# Substitutions in a nanobody against a BLUF domain-containing protein

The target is a BLUF domain-containing protein from Flavobacteriia.

Target sequence: MENHNNYTICYFSDETVTLSEADMEALFDKSTSFNNAHNIYGIFLHIAGKYLQILEGDKAVIDPLYSRILEDSRHKNIYEVFNKKTDSLIFKEYNSKFSIIKTAEDLDDINRYLESNRYDSRCDKLARLLAPFMMFREV

Starting nanobody, numbered sequentially rather than by an antibody scheme: EVQLVESGGGLVQPGRSLTLSCAASGFSFGDEAMGWYRQAPGKQRELVAAIFEDIVIYADSVKGRFTISRDNAKNSIYLQMNSLRPEDTALYYCAALEYGGRRLYWGQGTQVTVSS

Predicted complex (target, then binder):
Amino acid sequence: MENHNNYTICYFSDETVTLSEADMEALFDKSTSFNNAHNIYGIFLHIAGKYLQILEGDKAVIDPLYSRILEDSRHKNIYEVFNKKTDSLIFKEYNSKFSIIKTAEDLDDINRYLESNRYDSRCDKLARLLAPFMMFREV
Amino acid sequence: EVQLVESGGGLVQPGRSLTLSCAASGFSFGDEAMGWYRQAPGKQRELVAAIFEDIVIYADSVKGRFTISRDNAKNSIYLQMNSLRPEDTALYYCAALEYGGRRLYWGQGTQVTVSS
Repeated sequence: MENHNNYTICYFSDETVTLSEADMEALFDKSTSFNNAHNIYGIFLHIAGKYLQILEGDKAVIDPLYSRILEDSRHKNIYEVFNKKTDSLIFKEYNSKFSIIKTAEDLDDINRYLESNRYDSRCDKLARLLAPFMMFREV
Repeated sequence: EVQLVESGGGLVQPGRSLTLSCAASGFSFGDEAMGWYRQAPGKQRELVAAIFEDIVIYADSVKGRFTISRDNAKNSIYLQMNSLRPEDTALYYCAALEYGGRRLYWGQGTQVTVSS
């Protein structure tokens, strides 16, 4: 039972600077590489100057990672939606890896997953929080 | 049935301000994301701003000039438009996103014209 001390963390924030396409891709690549290597699941979204991220995995890995995220000068106005112990890695079943949400198709895919899992409070809350991003892409 | 009624449009000079209002009825209060879209003549409809709880999103073209807000007690949203420019001239629509993320409900629109 190696997953007894798993946590789920969700936050959103405002960018402080608009990263170049190359720098944003590097941020995404570094995030996915680290998280996949450490069995951290979730999503990372950047749309309209906002970041939203969910991290699920072992507390021993997630706490130092979240501390680095909170101190990162590339964003501000960080609002922690939840940070709690969990018995399940609900985002492990989404894509078996940490996922970057960049396109309208990516948004549609995660929204379908969240809607199918609204019995879980994390998925219900995320589905509601994603609604403005869904509106942003609808036109 | 869902109804969205916009008001507050008009003719204004460049650099001036307007406030648009949208009263909503016919759905669960506070459960839907809402927003403002606009459509200029000959152009596609575009999102201006969207709001749900503490999350607010703006189009780049209006960021810093427009502010969206929501009053759940009145089931209304507002768009404060400052430093108006001729390119802001458009028909402005209130919209609400259906639960599940697939369908937008639309108001009838209110015209904003920015001209000397």

None of these binders has been made or assayed, so the structures and the effects on binding are all predictions.

## Step 1: Y to H at position 99

In the binder's CDR3, Y99 lies against the target's R118 and hydrogen-bonds to it. With histidine in its place, the predicted effect is neutral, and the starting design remains the parent. H99 only grazes R118, which suggests that this particular hydrogen bond contributes little.

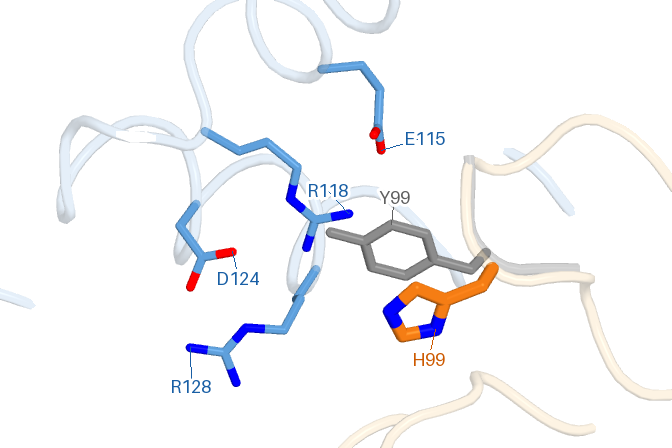
Y to H at position 99, with the old side chain gray, the new one orange, and target residues E115, R118, D124 and R128 blue. In every panel, a dashed line is a polar contact in that particular model; a bond that most other predictions lack is treated as absent in the text.

## Step 2: I to F at position 55

Phenylalanine replaces I55 of CDR2, which sits in a hydrophobic patch formed by the target's F12, L129, P132 and F133. The result is a predicted loss, so isoleucine stays. The ring still meets F12, P132 and F133 and reaches the target's K50, but it leaves L129. Since both side chains are nonpolar, size or shape is the likely problem.

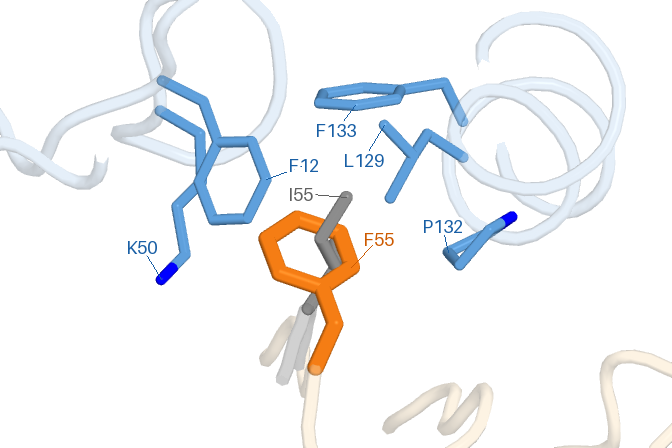
I to F at position 55, among target residues F12, K50, L129, P132 and F133.

## Step 3: D to E at position 31

D31 in CDR1 forms a salt bridge with the target's R128, and glutamate carries the same charge one methylene farther out. Predicted affinity is about the same, and the parent is kept. E31 hardly contacts R128, while the binder's Y99 now leans on that arginine, possibly making up for the lost bridge.

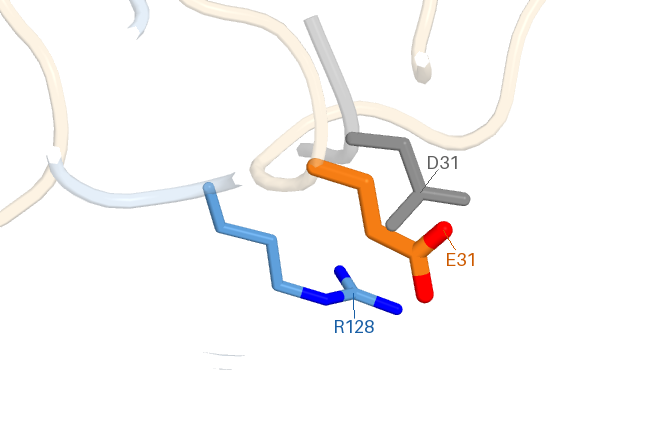
D to E at position 31, with target residue R128.

## Step 4: A to Y at position 33

The methyl group of A33, in CDR1, rests on the target's helix at A131 and P132. Substituting tyrosine gives a large predicted loss, and alanine is retained. The variant cannot be placed reliably on the target, so there are no new contacts to interpret. Most likely, the ring has no room where the two proteins approach so closely.

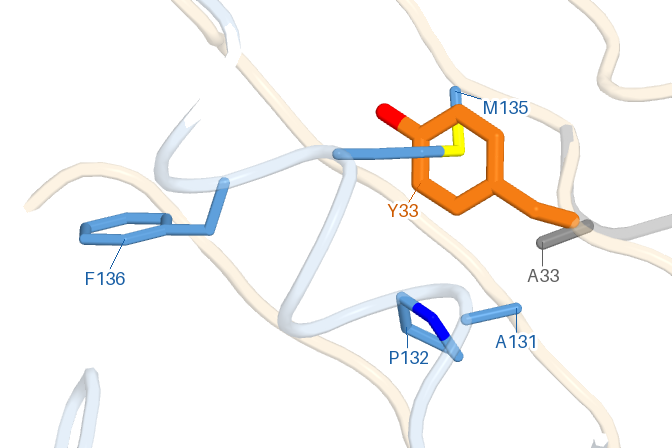
A to Y at position 33, overlaid on the parent's pose, with target residues A131, P132, M135 and F136.

## Step 5: G to E at position 100

Glutamate replaces G100 of CDR3, which only brushes the target's N111 and E115. No real change in affinity is predicted, and the parent stands. E100 finds no consistent partner. Elsewhere, the binder's R102 gains a salt bridge to target E115 and its L104 loses contact with target M135, changes that may cancel.

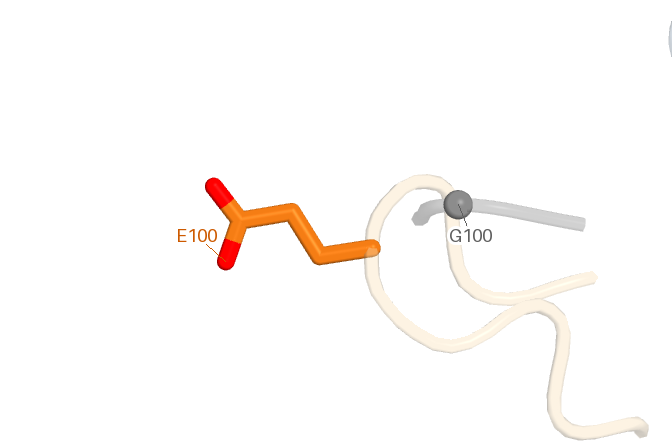
G to E at position 100, with the parent overlaid on the new pose and no target residue near enough to draw.

## Step 6: G to E at position 100 and R to G at position 102

The same glutamate now comes with glycine in place of R102. In the parent, G100 skims the target's N111 and E115, and R102 sits near another positive charge, the target's R112. The pair is predicted to be neutral and is not carried forward.

This time E100 lies against target R118 and forms a salt bridge with it, while the binder's Y99 loses its hydrogen bond there. One polar interaction seems to replace another, and removing the like charge brings no evident net benefit.

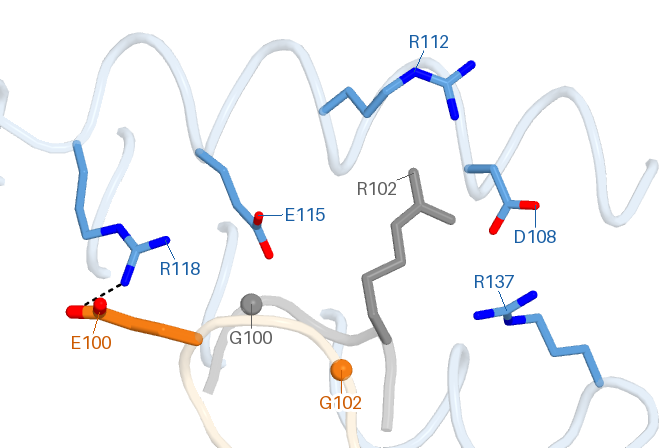
G to E at position 100 and R to G at position 102, with target residues D108, R112, E115, R118 and R137.

## Step 7: A to M at position 59

A59 of CDR2, in marginal contact with the target's F136, becomes methionine. Expected affinity stays level, so the parent is unchanged. The longer side chain engages F136 no better, and probably buries little extra surface. The binder's Y99 settles against target R128 and hydrogen-bonds to it, without a net predicted gain.

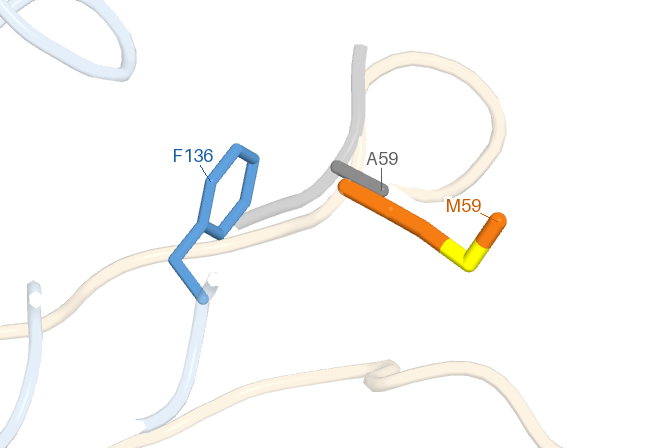
A to M at position 59, with target residue F136.

## Step 8: R to Y at position 102

Tyrosine replaces the binder's R102, removing the positive charge near the target's R112. The prediction shows neither gain nor loss, and arginine stays. Y102 lies against target E115, and the binder's Y99 picks up target R128. Taken with step 6, this suggests that the like charges cost little, perhaps because solvent screens them.

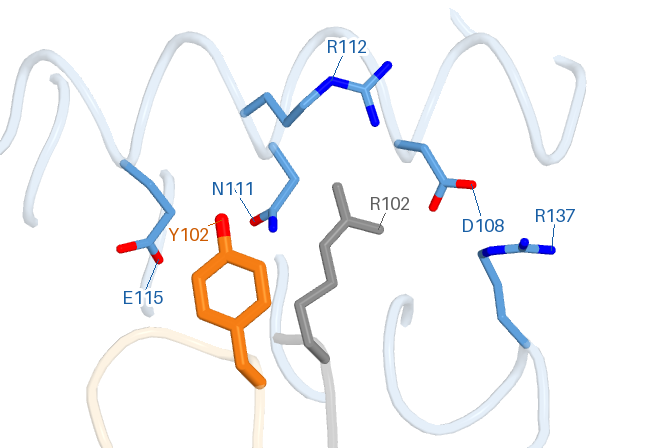
R to Y at position 102, with target residues D108, N111, R112, E115 and R137.

## Step 9: V to N at position 56

V56 in CDR2 makes a backbone hydrogen bond to the target's K50. Changing it to asparagine has essentially no predicted effect, and valine is kept. N56 makes the same bond, as is reasonable for an interaction that needs only the main chain. Meanwhile, the binder's Y99 gains contact with target R128, and its A50 parts from target M135.

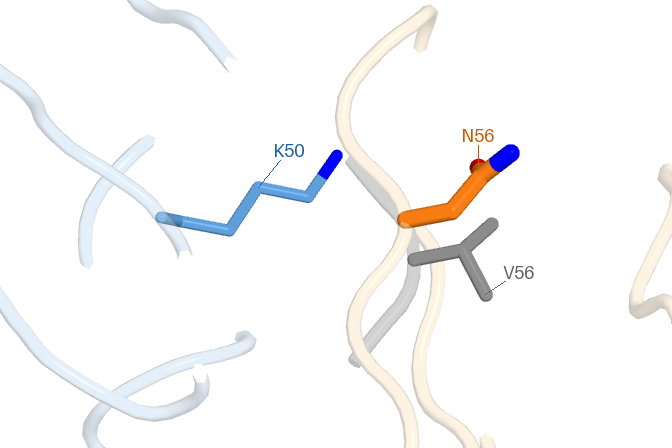
V to N at position 56, with target residue K50.

## Step 10: F to Y at position 52

The ring of F52, in CDR2, lies across the target's R128 and P132, and tyrosine adds a hydroxyl to it. The predicted effect is positive, and this variant becomes the parent.

Y52 keeps those contacts and extends to target L129. No hydrogen bond appears for the hydroxyl, so fuller coverage of the helix is the likelier explanation. The binder's Y99 also meets R128, but it does so in several neutral variants too.

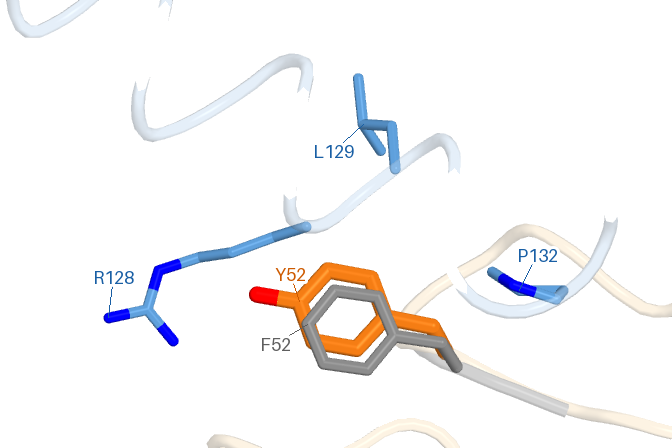
F to Y at position 52, with target residues R128, L129 and P132.

## Step 11: D to Q at position 54 and I to L at position 57

In CDR2, glutamine replaces D54, which touches the target's F12, and leucine replaces I57, which covers the target's A48, P132, F133 and F136. Together they are expected to enhance affinity, and both join Y52 in the parent.

Q54 keeps F12 and reaches target Y79. L57 retains the isoleucine's partners and adds target K50, although the binder's A50 loses target M135. A longer, uncharged side chain may suit aromatic neighbors better than aspartate does, and leucine may fit its patch more closely. Neither substitution is tried alone, so the credit cannot be divided.

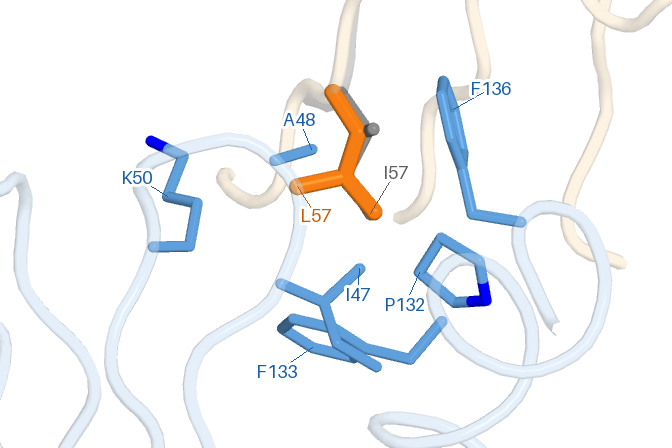
I to L at position 57, with target residues I47, A48, K50, P132, F133 and F136.

## Step 12: Y to R at position 52

Arginine takes the place of Y52, which rests on the target's R128, L129 and P132. The predicted effect is negative, and the parent keeps its tyrosine.

R52 still contacts R128 and P132 and hydrogen-bonds to the R128 backbone, but it loses L129 and brings a positive charge close to that of R128. The salt bridge from binder E53 to target K125 also goes, and binder R102 comes near target R112. These changes probably outweigh both the backbone bond and a new hydrogen bond from binder Q54 to target Y79.

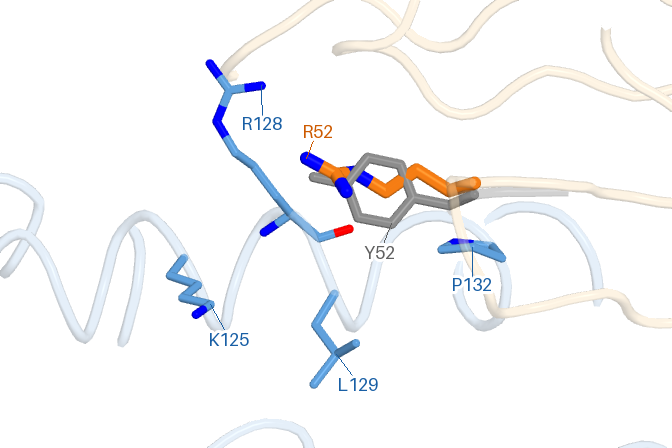
Y to R at position 52, with target residues K125, R128, L129 and P132.

## Step 13: M to L at position 34

M34 of CDR1 makes only glancing contact with the target's M135. Leucine leaves predicted affinity about where it is and is not adopted. L34 is just as peripheral, consistent with a position that usually points into the nanobody's own core.

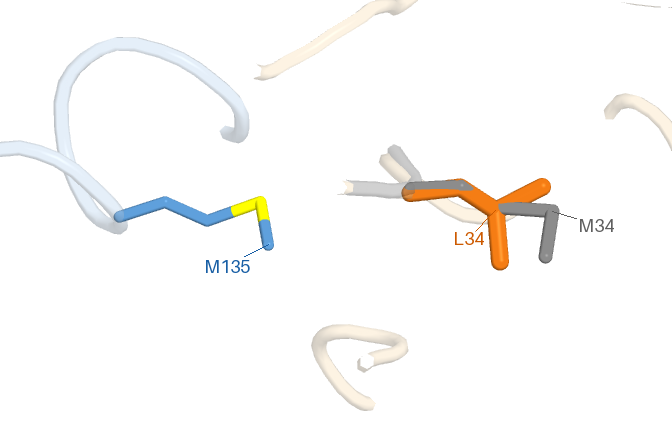
M to L at position 34, with target residue M135.

## Step 14: Y to L at position 58 and G to Y at position 100

Leucine replaces Y58 of CDR2, at the fringe of the target's A48 and F136. Tyrosine replaces G100, whose backbone in this parent hydrogen-bonds to target N111. The combined predicted effect is neutral, and neither is kept.

L58 stays at the fringe. Y100 gives up the N111 bond, spreads over the target's E115, R118 and A127, and hydrogen-bonds to its D124. The contacts do not explain why this broader footprint brings no predicted gain.

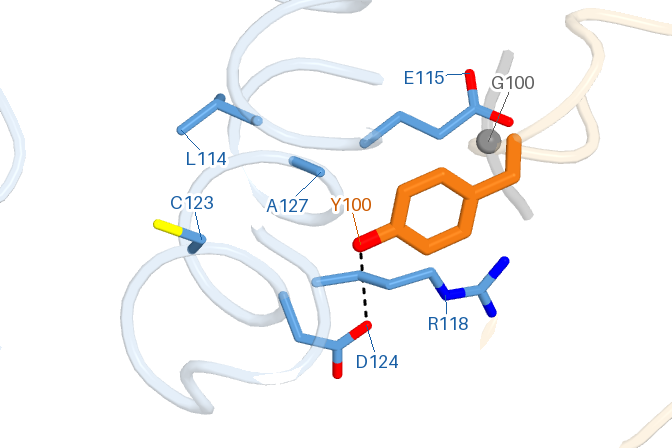
G to Y at position 100, with target residues L114, E115, R118, C123, D124 and A127.

## Step 15: I to L at position 55

I55, seated among the target's F12, L129, P132 and F133, becomes its isomer leucine. This is a predicted gain, and the substitution is carried forward.

L55 holds the whole patch and adds target K50, while the binder's Q54 gains a hydrogen bond to target Y79. Phenylalanine, tried in an earlier parent, also reaches K50 but sacrifices L129. Moving the branch point outward without adding bulk apparently lets leucine touch both.

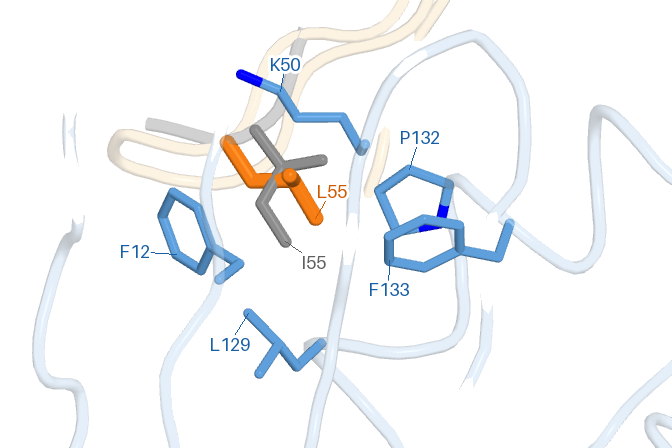
I to L at position 55, among target residues F12, K50, L129, P132 and F133.

## The resulting design

The best design combines F to Y at position 52, D to Q at position 54, I to L at position 55 and I to L at position 57, all in CDR2. Its predicted gain over the start is large, and its interface is modelled with confidence.

Final sequence: EVQLVESGGGLVQPGRSLTLSCAASGFSFGDEAMGWYRQAPGKQRELVAAIYEQLVLYADSVKGRFTISRDNAKNSIYLQMNSLRPEDTALYYCAALEYGGRRLYWGQGTQVTVSS

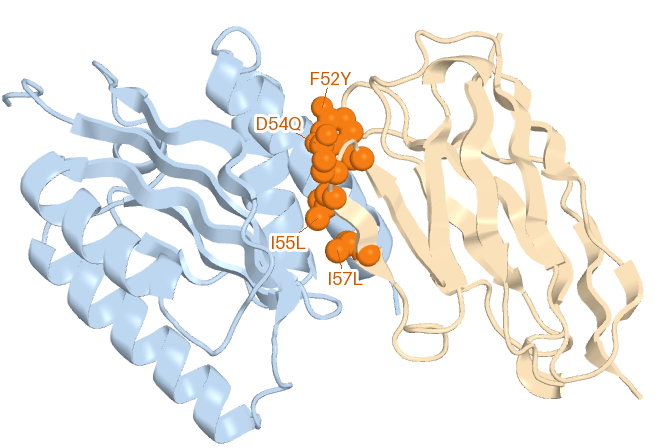
The final complex, with the target pale blue, the binder pale orange, and side chains that differ from the start as orange spheres.

## What this target wants from a binder

The predictions favor a close, largely nonpolar fit over the target's helical surface from R128 to F136 and the adjoining F12, K50 and Y79. The binder's CDR2 carries much of it. Tyrosine is preferred at position 52 and leucine at 55, both touching target L129, while glutamine at 54 and leucine at 57 are favored as a pair.

Around this core, the modelled binder places a small A33 against target A131 and P132, and its framework residues Y37 and L47 against target M135. Its acidic E53 pairs with target K125. Position 56 holds target K50 through the backbone and accepts either valine or asparagine.

The predictions argue against a bulky ring at binder position 33 above all, and also against phenylalanine at 55 and arginine at 52, beside the target's R128. The substitutions tried at positions 31, 34, 58 and 59 and in CDR3 make little difference, even when they add contacts. What the predictions reward is modest adjustment of the side chains already lying on the target's hydrophobic patch.